User: What is the target, and where does the binder sit on it?

Reply: It is a bacterial mRNA interferase toxin of the RelE/StbE family. The binder, a nanobody, covers its N-terminal tail, the strand that follows and a neighbouring helical surface. All structures and binding outcomes here are computational predictions, not measurements.

User: The target sequence is: MAAYRVVLTPAAERQLAKMPHQAREMVAAVLVALGTNPRPTGCIKLSGTEDLWRIRVRQYRVIYQILDAELIVTIVKVGDRKDVYR

The starting nanobody is: QVQLVESGGGLVQTGGSLRLSCAASGRTDGIILMGWFRQAPGKEREFVSSILRADGRTFYANSVKGRFTISRDNAKNTVYLQMNSLKAEDTAVYYCAAMSLSKIFVNSADGYSYWGQGTQVTVSS

Modelled complex:
């Protein structure tokens, strides 16, 4: 049973919609898994920001925020590793 | 933009089995998860089961674990619910539901954007 609600920003939704179908499905499965465990193996807390985390899915990166008190994970942006830090 | 059509409901005796189907049509490429909720008269709609489109991971309500099995056929955009060892308390309208990428909360109706019209399951003694 998932403990966290996972919510995407409009920007993250648009970024996912631009991905090839197969990549979008792989990323979606990872996002669902964040609802069960928001800090899986391979996640990194981003320095210089207080509440942002990163996880890798193939060549893509998912930038997200964890709100433990509210049990919410917010997907802030998703993109190719070259573009996501912009 | 997504239509969900359920089938397979009906009348069955306690201990019996039914298999529900739900076919999705329309713009299905944004669907990440499909599943089932049920609603008995006078009660709130409750989660039953769901399955992830990408990798087939499944989720079940505690009340149905071990008795119900969800499966999928991605080529047909269809999910199935095999219901075994049925009890009177399983009597309800069963609704197919589909989740898009905007909000992911597997156990709550609030996470599902598309709904079927429902199929009646009645379990009699």

How do they fit together?

Reply: With each chain numbered sequentially, not by an antibody scheme, the binder's CDR1 and CDR2 meet the target helix around Glu25, Ala28 and Val32. CDR3 reaches that helix too and forms backbone hydrogen bonds with the target strand. Each candidate is compared with the template, the best design so far, and every change is in the binder.

User: Binder Lys103 brushes target Val6 and Val7, and Asp110 forms a salt bridge with target Arg5. What about Lys103Met with Asp110Trp?

Reply: This candidate is expected to be a weaker binder, and no reliable pose emerges. Tryptophan cannot replace the charge pairing with Arg5, a plausible cost, though the two changes are not separated.

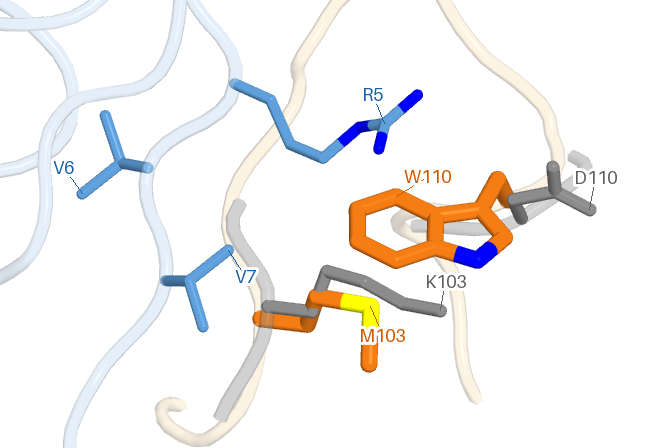
Lys103Met and Asp110Trp near target Arg5, Val6 and Val7, with old side chains gray, new ones orange and target residues blue. The close-ups each come from a single predicted structure, whose polar contacts are dashed; some don't hold up in repeat predictions, and the text doesn't count them.

User: Phe105 lies against target Arg5, while Asn107 touches target Met1 and hydrogen bonds to the Ala2 backbone. How do Phe105Arg and Asn107His fare?

Reply: They come out behind in the prediction, with the placement uncertain. Arginine may be repelled by Arg5, and histidine may not reproduce asparagine's hydrogen bond.

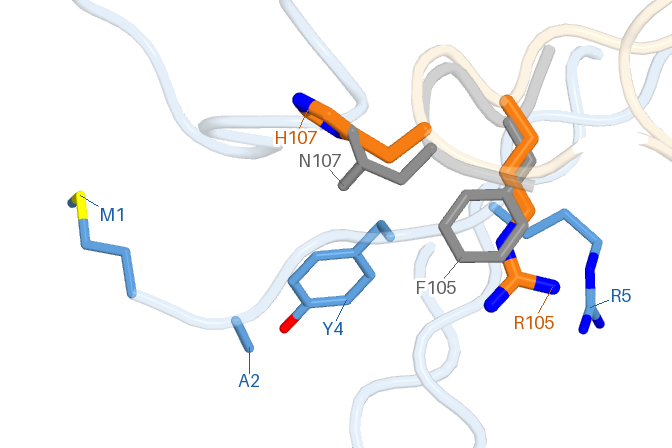
Phe105Arg and Asn107His beside target Met1, Ala2, Tyr4 and Arg5.

User: Leu52 touches target Ala29 and Val32; Leu101 touches target Leu16, Arg24 and Ala28. What do Leu52Ile and Leu101Phe do?

Reply: Predicted binding is about the same, so the template stays. Both keep their partners, suggesting some freedom in hydrophobic shape. Binder Phe47 gains contact with target Met1, while Ser102 loses its backbone bond to target Leu8.

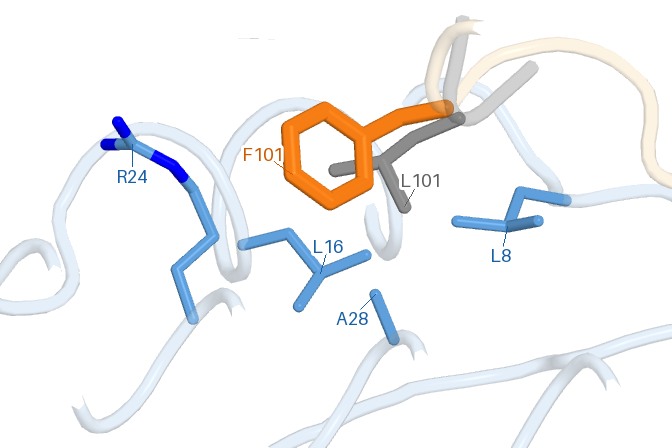
Leu101Phe among target Leu8, Leu16, Arg24 and Ala28.

User: Phe59, like Leu52, rests against target Val32. What about Leu52Asp with Phe59Leu?

Reply: The modelled interface deteriorates sharply, leaving no trustworthy pose. Burying a charge against nonpolar Ala29 and Val32 is probably costly, and shrinking Phe59 may add to that.

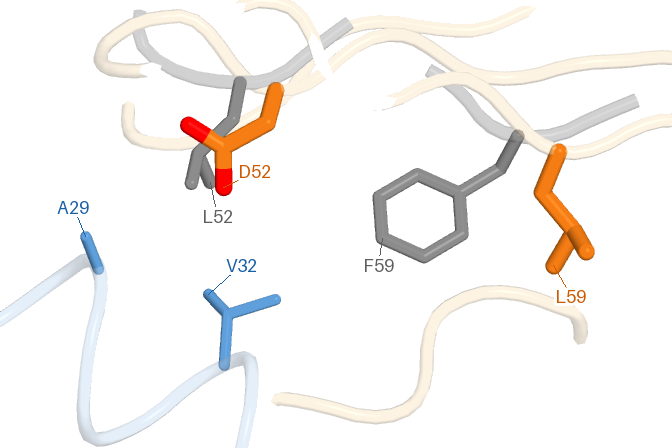
Leu52Asp and Phe59Leu by target Ala29 and Val32.

User: Ser102 has that backbone bond to target Leu8, and Gly111 has no steady partner. What follows from Ser102Gly and Gly111Thr?

Reply: The pair is predicted to strengthen binding and becomes the template. Gly102 keeps the bond, which needs no side chain, and Thr111 grazes target Arg5. Binder Phe105 spreads onto target Ala2, Ala3 and Tyr4, while Ile104 leaves target Leu31. CDR3 may be settling differently against the tail.

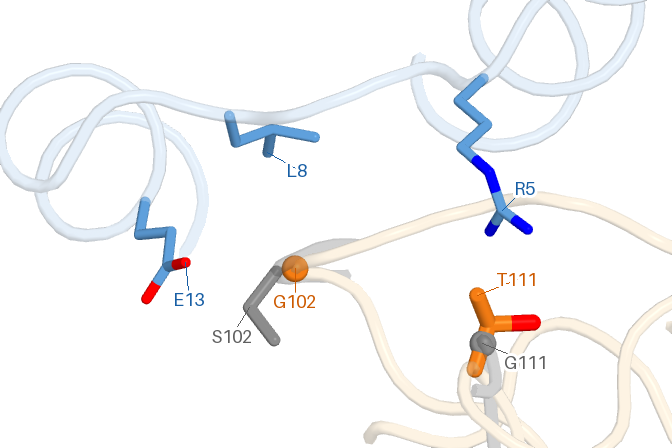
Ser102Gly and Gly111Thr with target Arg5, Leu8 and Glu13.

User: Ile104 touches target Val6 and Val32 and bonds to the Val6 backbone. What if Ile104Leu accompanies Phe59Asn, Val32's other neighbour?

Reply: That is expected to reduce affinity greatly, and the binder cannot be placed with confidence. Asparagine likely covers Val32 poorly, though leucine's different branching could also matter.

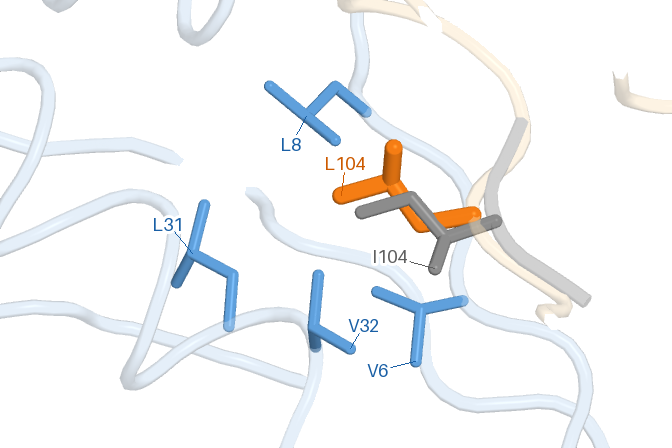
Ile104Leu among target Val6, Leu8, Leu31 and Val32.

User: Phe105 now lies along the target from Ala2 to Arg5. How does Phe105Gln do alone?

Reply: It comes out far ahead in the prediction and is carried forward. Glutamine still touches Ala2, Tyr4 and Arg5, and adds hydrogen bonds to Arg5 and the Ala2 backbone. Its amide apparently satisfies polar groups that a phenyl ring can only cover. Binder Ile104 also trades side-chain contact with target Val6 for Leu31.

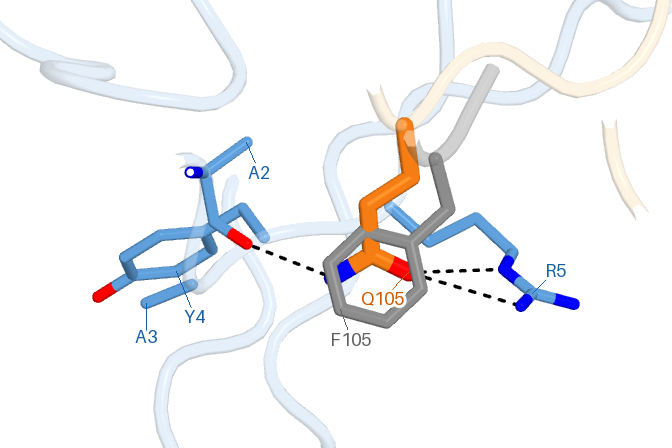
Phe105Gln alongside target Ala2, Ala3, Tyr4 and Arg5.

User: Leu33 in CDR1 touches target Val32. What about Leu33Trp?

Reply: The candidate is expected to be a much weaker binder, with no dependable pose. The indole ring is probably too large for the space beside the helix.

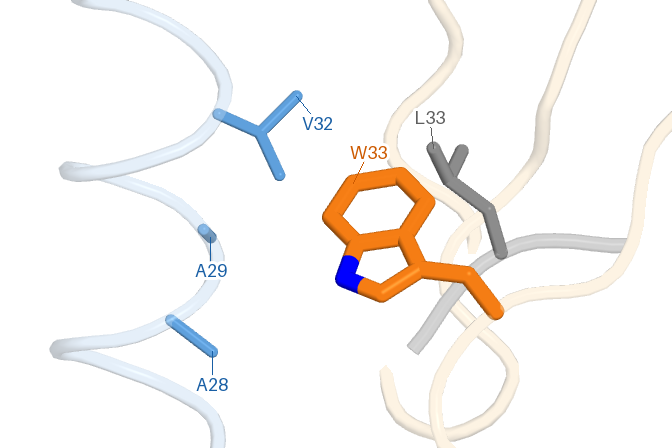
Leu33Trp near target Ala28, Ala29 and Val32.

User: Leu101 spans target Leu16, Arg24 and Ala28, and Thr111 skims Arg5. What happens with Leu101Val and Thr111Ser?

Reply: Together they are predicted to weaken binding greatly. Val101 retains only Leu16, suggesting it is too short, and Ser111 has no steady contact. Although binder Ile104 gains target Leu8, Leu33 loses Val32 and Gln105 loses Ala2.

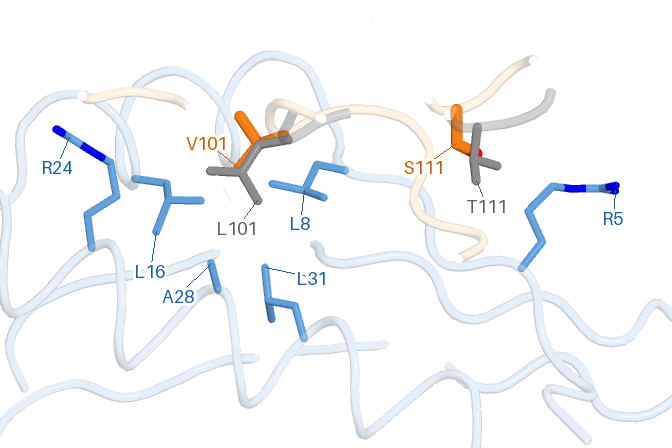
Leu101Val and Thr111Ser with target Arg5, Leu8, Leu16, Arg24, Ala28 and Leu31.

User: In this template, Gly102 only lightly touches target Val6, Val7, Leu8 and Glu13. What does the reversal, Gly102Ser, do?

Reply: Expected affinity is essentially unchanged, and glycine stays. Serine makes the same faint contacts. This hints that Thr111 mattered more in the earlier pair, although the template has since changed.

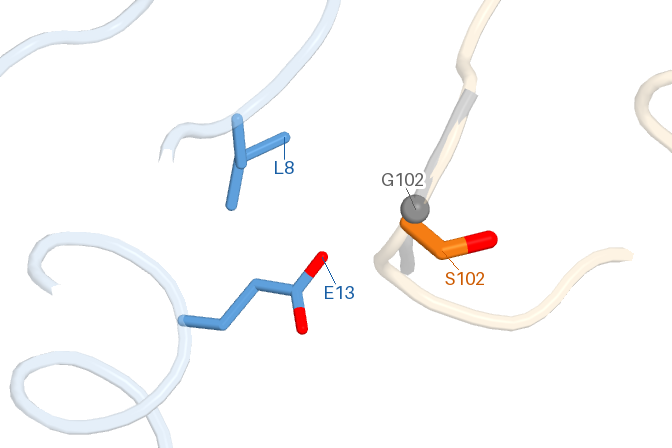
Gly102Ser near target Leu8 and Glu13.

User: Gln105 hydrogen bonds to target Ala2 and Arg5, and Ser108 just reaches Arg5. How about Gln105Asn with Ser108Arg?

Reply: This pair falls far behind in the prediction. Asn105 bonds to the backbone of target Ala2 and Tyr4 but no longer to Arg5. Arg108 puts positive charge against Arg5, the Asp110 salt bridge disappears, and Leu33 loses target Val32. Repulsion and shorter reach may both contribute.

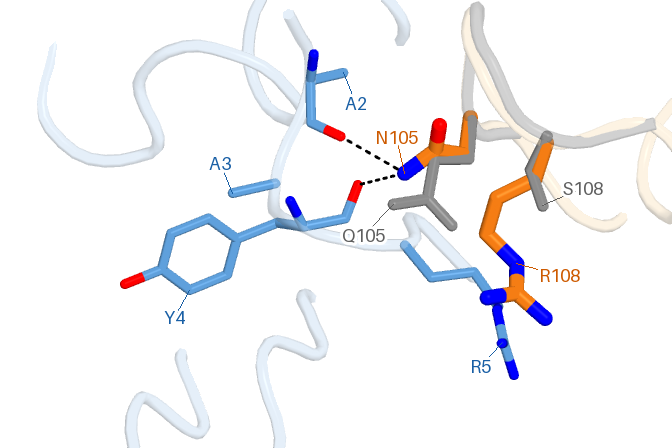
Gln105Asn and Ser108Arg beside target Ala2, Ala3, Tyr4 and Arg5.

User: Thr111 has only its glancing contact with target Arg5. What about Thr111Tyr?

Reply: The modelled interface deteriorates greatly. Tyrosine lies against Arg5 and hydrogen bonds to it, but binder Gln105 loses its hold on target Ala2 and Tyr4. The large ring seems to gain its contacts at a neighbour's expense.

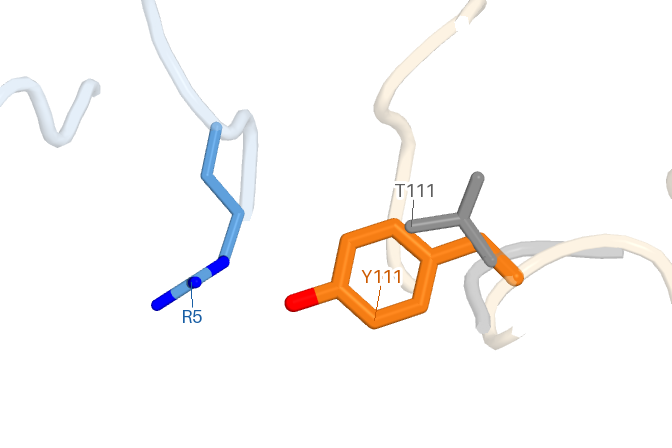
Thr111Tyr next to target Arg5.

User: Leu33 and Phe59 both meet target Val32. What comes of Leu33Pro and Phe59Pro?

Reply: A far weaker binder is expected, and its position is unresolved. Prolines offer less hydrophobic reach and lack a backbone NH, so they may distort the nanobody's own strands.

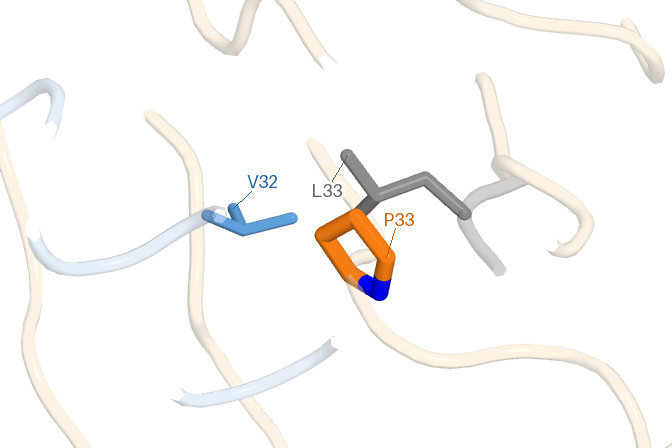
Leu33Pro near target Val32.

User: Suppose Leu33Ile, at that Val32 contact, joins Leu101Phe, facing target Leu16, Arg24 and Ala28?

Reply: The prediction is roughly level, and neither is kept. Ile33 holds Val32, while Phe101 keeps Leu16 and Ala28 and swaps Arg24 for target Leu8 and Leu31. This hollow appears to accept a ring without rewarding it.

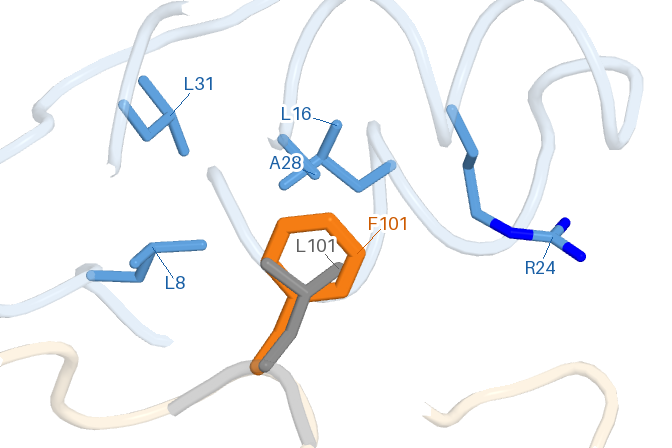
Leu101Phe with target Leu8, Leu16, Arg24, Ala28 and Leu31.

User: Leu52 touches target Ala29 and Val32; Ile104 touches Leu31 and Val32 and bonds to Val6. What about Leu52Val and Ile104Met?

Reply: Predicted binding hardly moves, so the template stands. Val52 loses Val32, as does Leu33, but Met104 keeps isoleucine's contacts and adds packing with Val6. Binder Arg57 and Phe59 reach target Ala33 and Thr36, respectively, and Gln105 shifts its backbone bond from Ala2 to Ala3. Gains and losses seem to cancel.

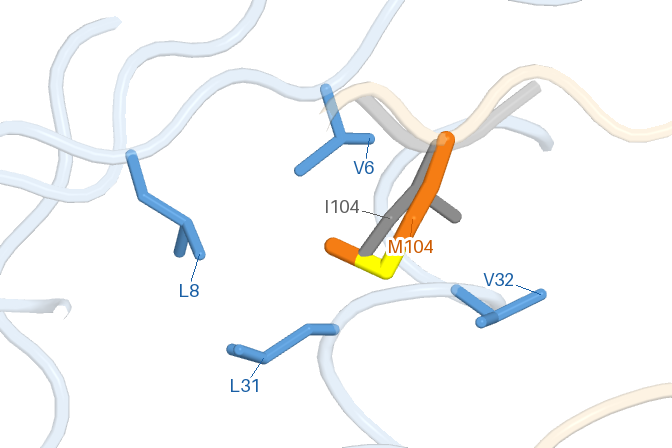
Ile104Met among target Val6, Leu8, Leu31 and Val32.

User: Ile32 sits against target Ala28, and Leu52 against Ala29 and Val32. How do Ile32Asn and Leu52Ala fare?

Reply: They are predicted to weaken binding severely, and no convincing pose is found. One adds polarity and the other removes bulk, probably leaving the nonpolar helix face poorly covered.

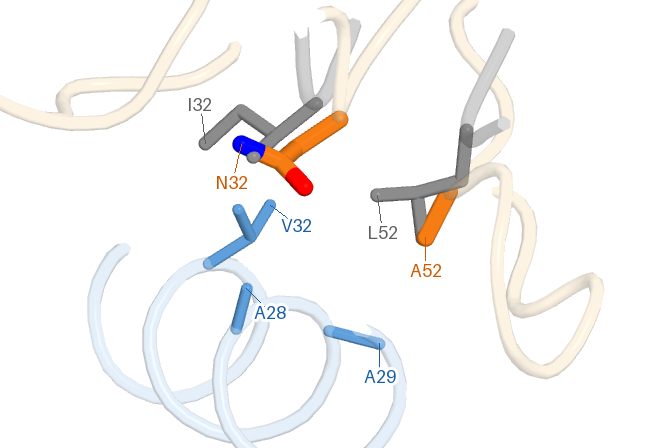
Leu52Ala and Ile32Asn by target Ala28, Ala29 and Val32.

User: Lys103 now lies near the like charge of target Arg5. What about Lys103Arg, with Leu52Ile at the Ala29 and Val32 contact?

Reply: The candidate comes out far behind in the prediction, with no settled placement. Leu52Ile was tolerated in another pairing, so suspicion falls on the bulkier positive group beside Arg5.

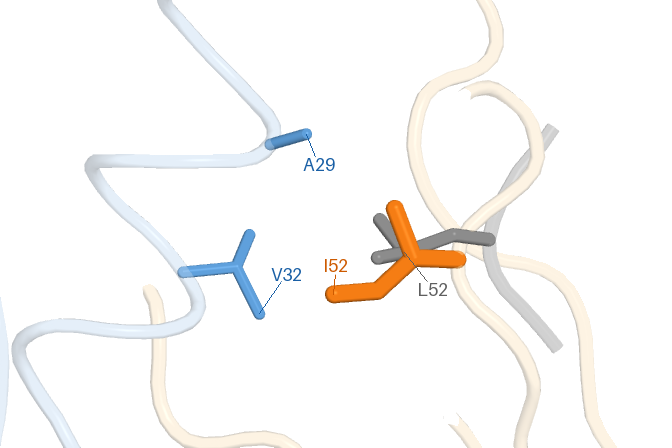
Leu52Ile by target Ala29 and Val32.

User: And Lys103Thr, at that spot by Arg5, with Ala54Ser, where alanine touches target Glu25?

Reply: These are expected to enhance affinity, and both enter the template. Ser54 keeps the Glu25 contact and Thr103 nestles against Arg5, while Gln105 loses some packing with Ala2. Relief of repulsion is plausible, but charge removal is no guarantee, given the Lys103Met pair, and serine may contribute.

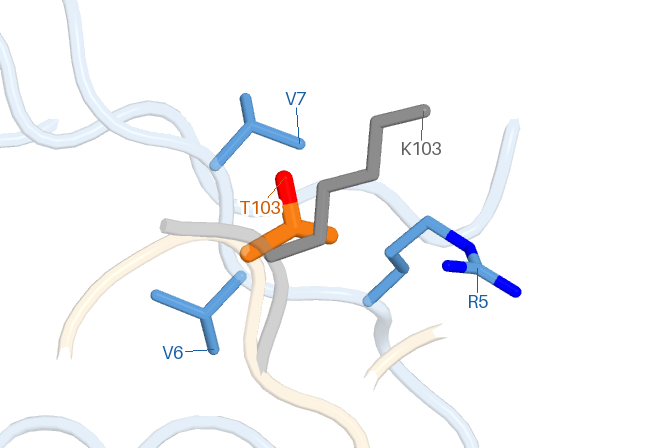
Lys103Thr beside target Arg5, Val6 and Val7.

User: Ser54 touches target Glu25, and Asn107 contacts Met1 and bonds to the Ala2 backbone. What do Ser54Gly and Asn107Thr do?

Reply: The modelled interface deteriorates. Gly54 scarcely reaches Glu25, and Thr107 keeps Met1 but drops the hydrogen bond. Binder Leu33, Leu101 and Gln105 lose target Val32, Ala28 and Tyr4, respectively. These losses apparently outweigh a salt bridge gained between binder Arg53 and Glu25.

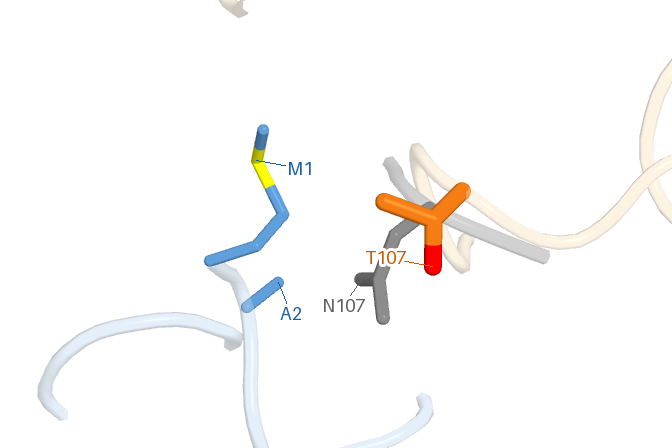
Asn107Thr near target Met1 and Ala2.

User: Which design is best overall?

Reply: The one carrying Ala54Ser, Ser102Gly, Lys103Thr, Phe105Gln and Gly111Thr. It is expected to be a much stronger binder than the start, and its interface is modelled with confidence.

Its sequence is: QVQLVESGGGLVQTGGSLRLSCAASGRTDGIILMGWFRQAPGKEREFVSSILRSDGRTFYANSVKGRFTISRDNAKNTVYLQMNSLKAEDTAVYYCAAMSLGTIQVNSADTYSYWGQGTQVTVSS

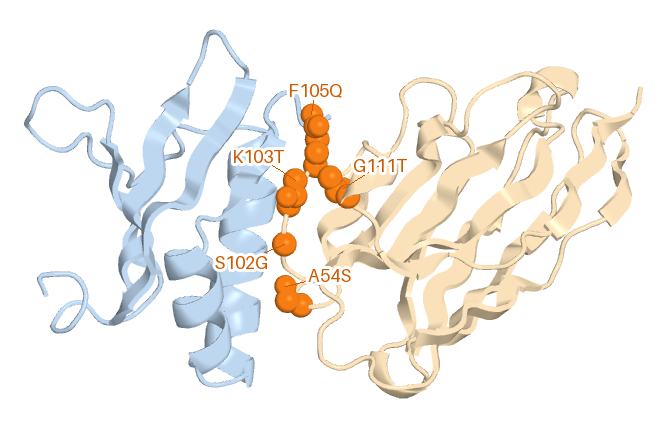
The final complex, with the target pale blue, the binder pale orange and side chains that differ from the start as orange spheres.

User: What does this target want from a binder?

Reply: Over the target's helical surface, the predictions favor hydrophobic side chains: binder Ile32 on Ala28; Leu33, Leu52 and Phe59 around Val32; Leu101 reaching Leu16, Arg24 and Ala28; and Ile104 on Leu31 and Val32, with its backbone bonded to Val6. Several similar hydrophobic replacements are tolerated.

Along the tail and strand, they favor polar partners. Gln105, the clearest single gain, bonds to target Ala2 and Arg5, Asn107 bonds to Ala2, and Asp110 pairs with Arg5. Compact, neutral threonines suit binder positions 103 and 111.

They disfavor bulky rings at binder positions 33 and 111. Judging from paired changes, they also disfavor positive charge near target Arg5, shortening binder Leu101, and polar residues or prolines against the helix.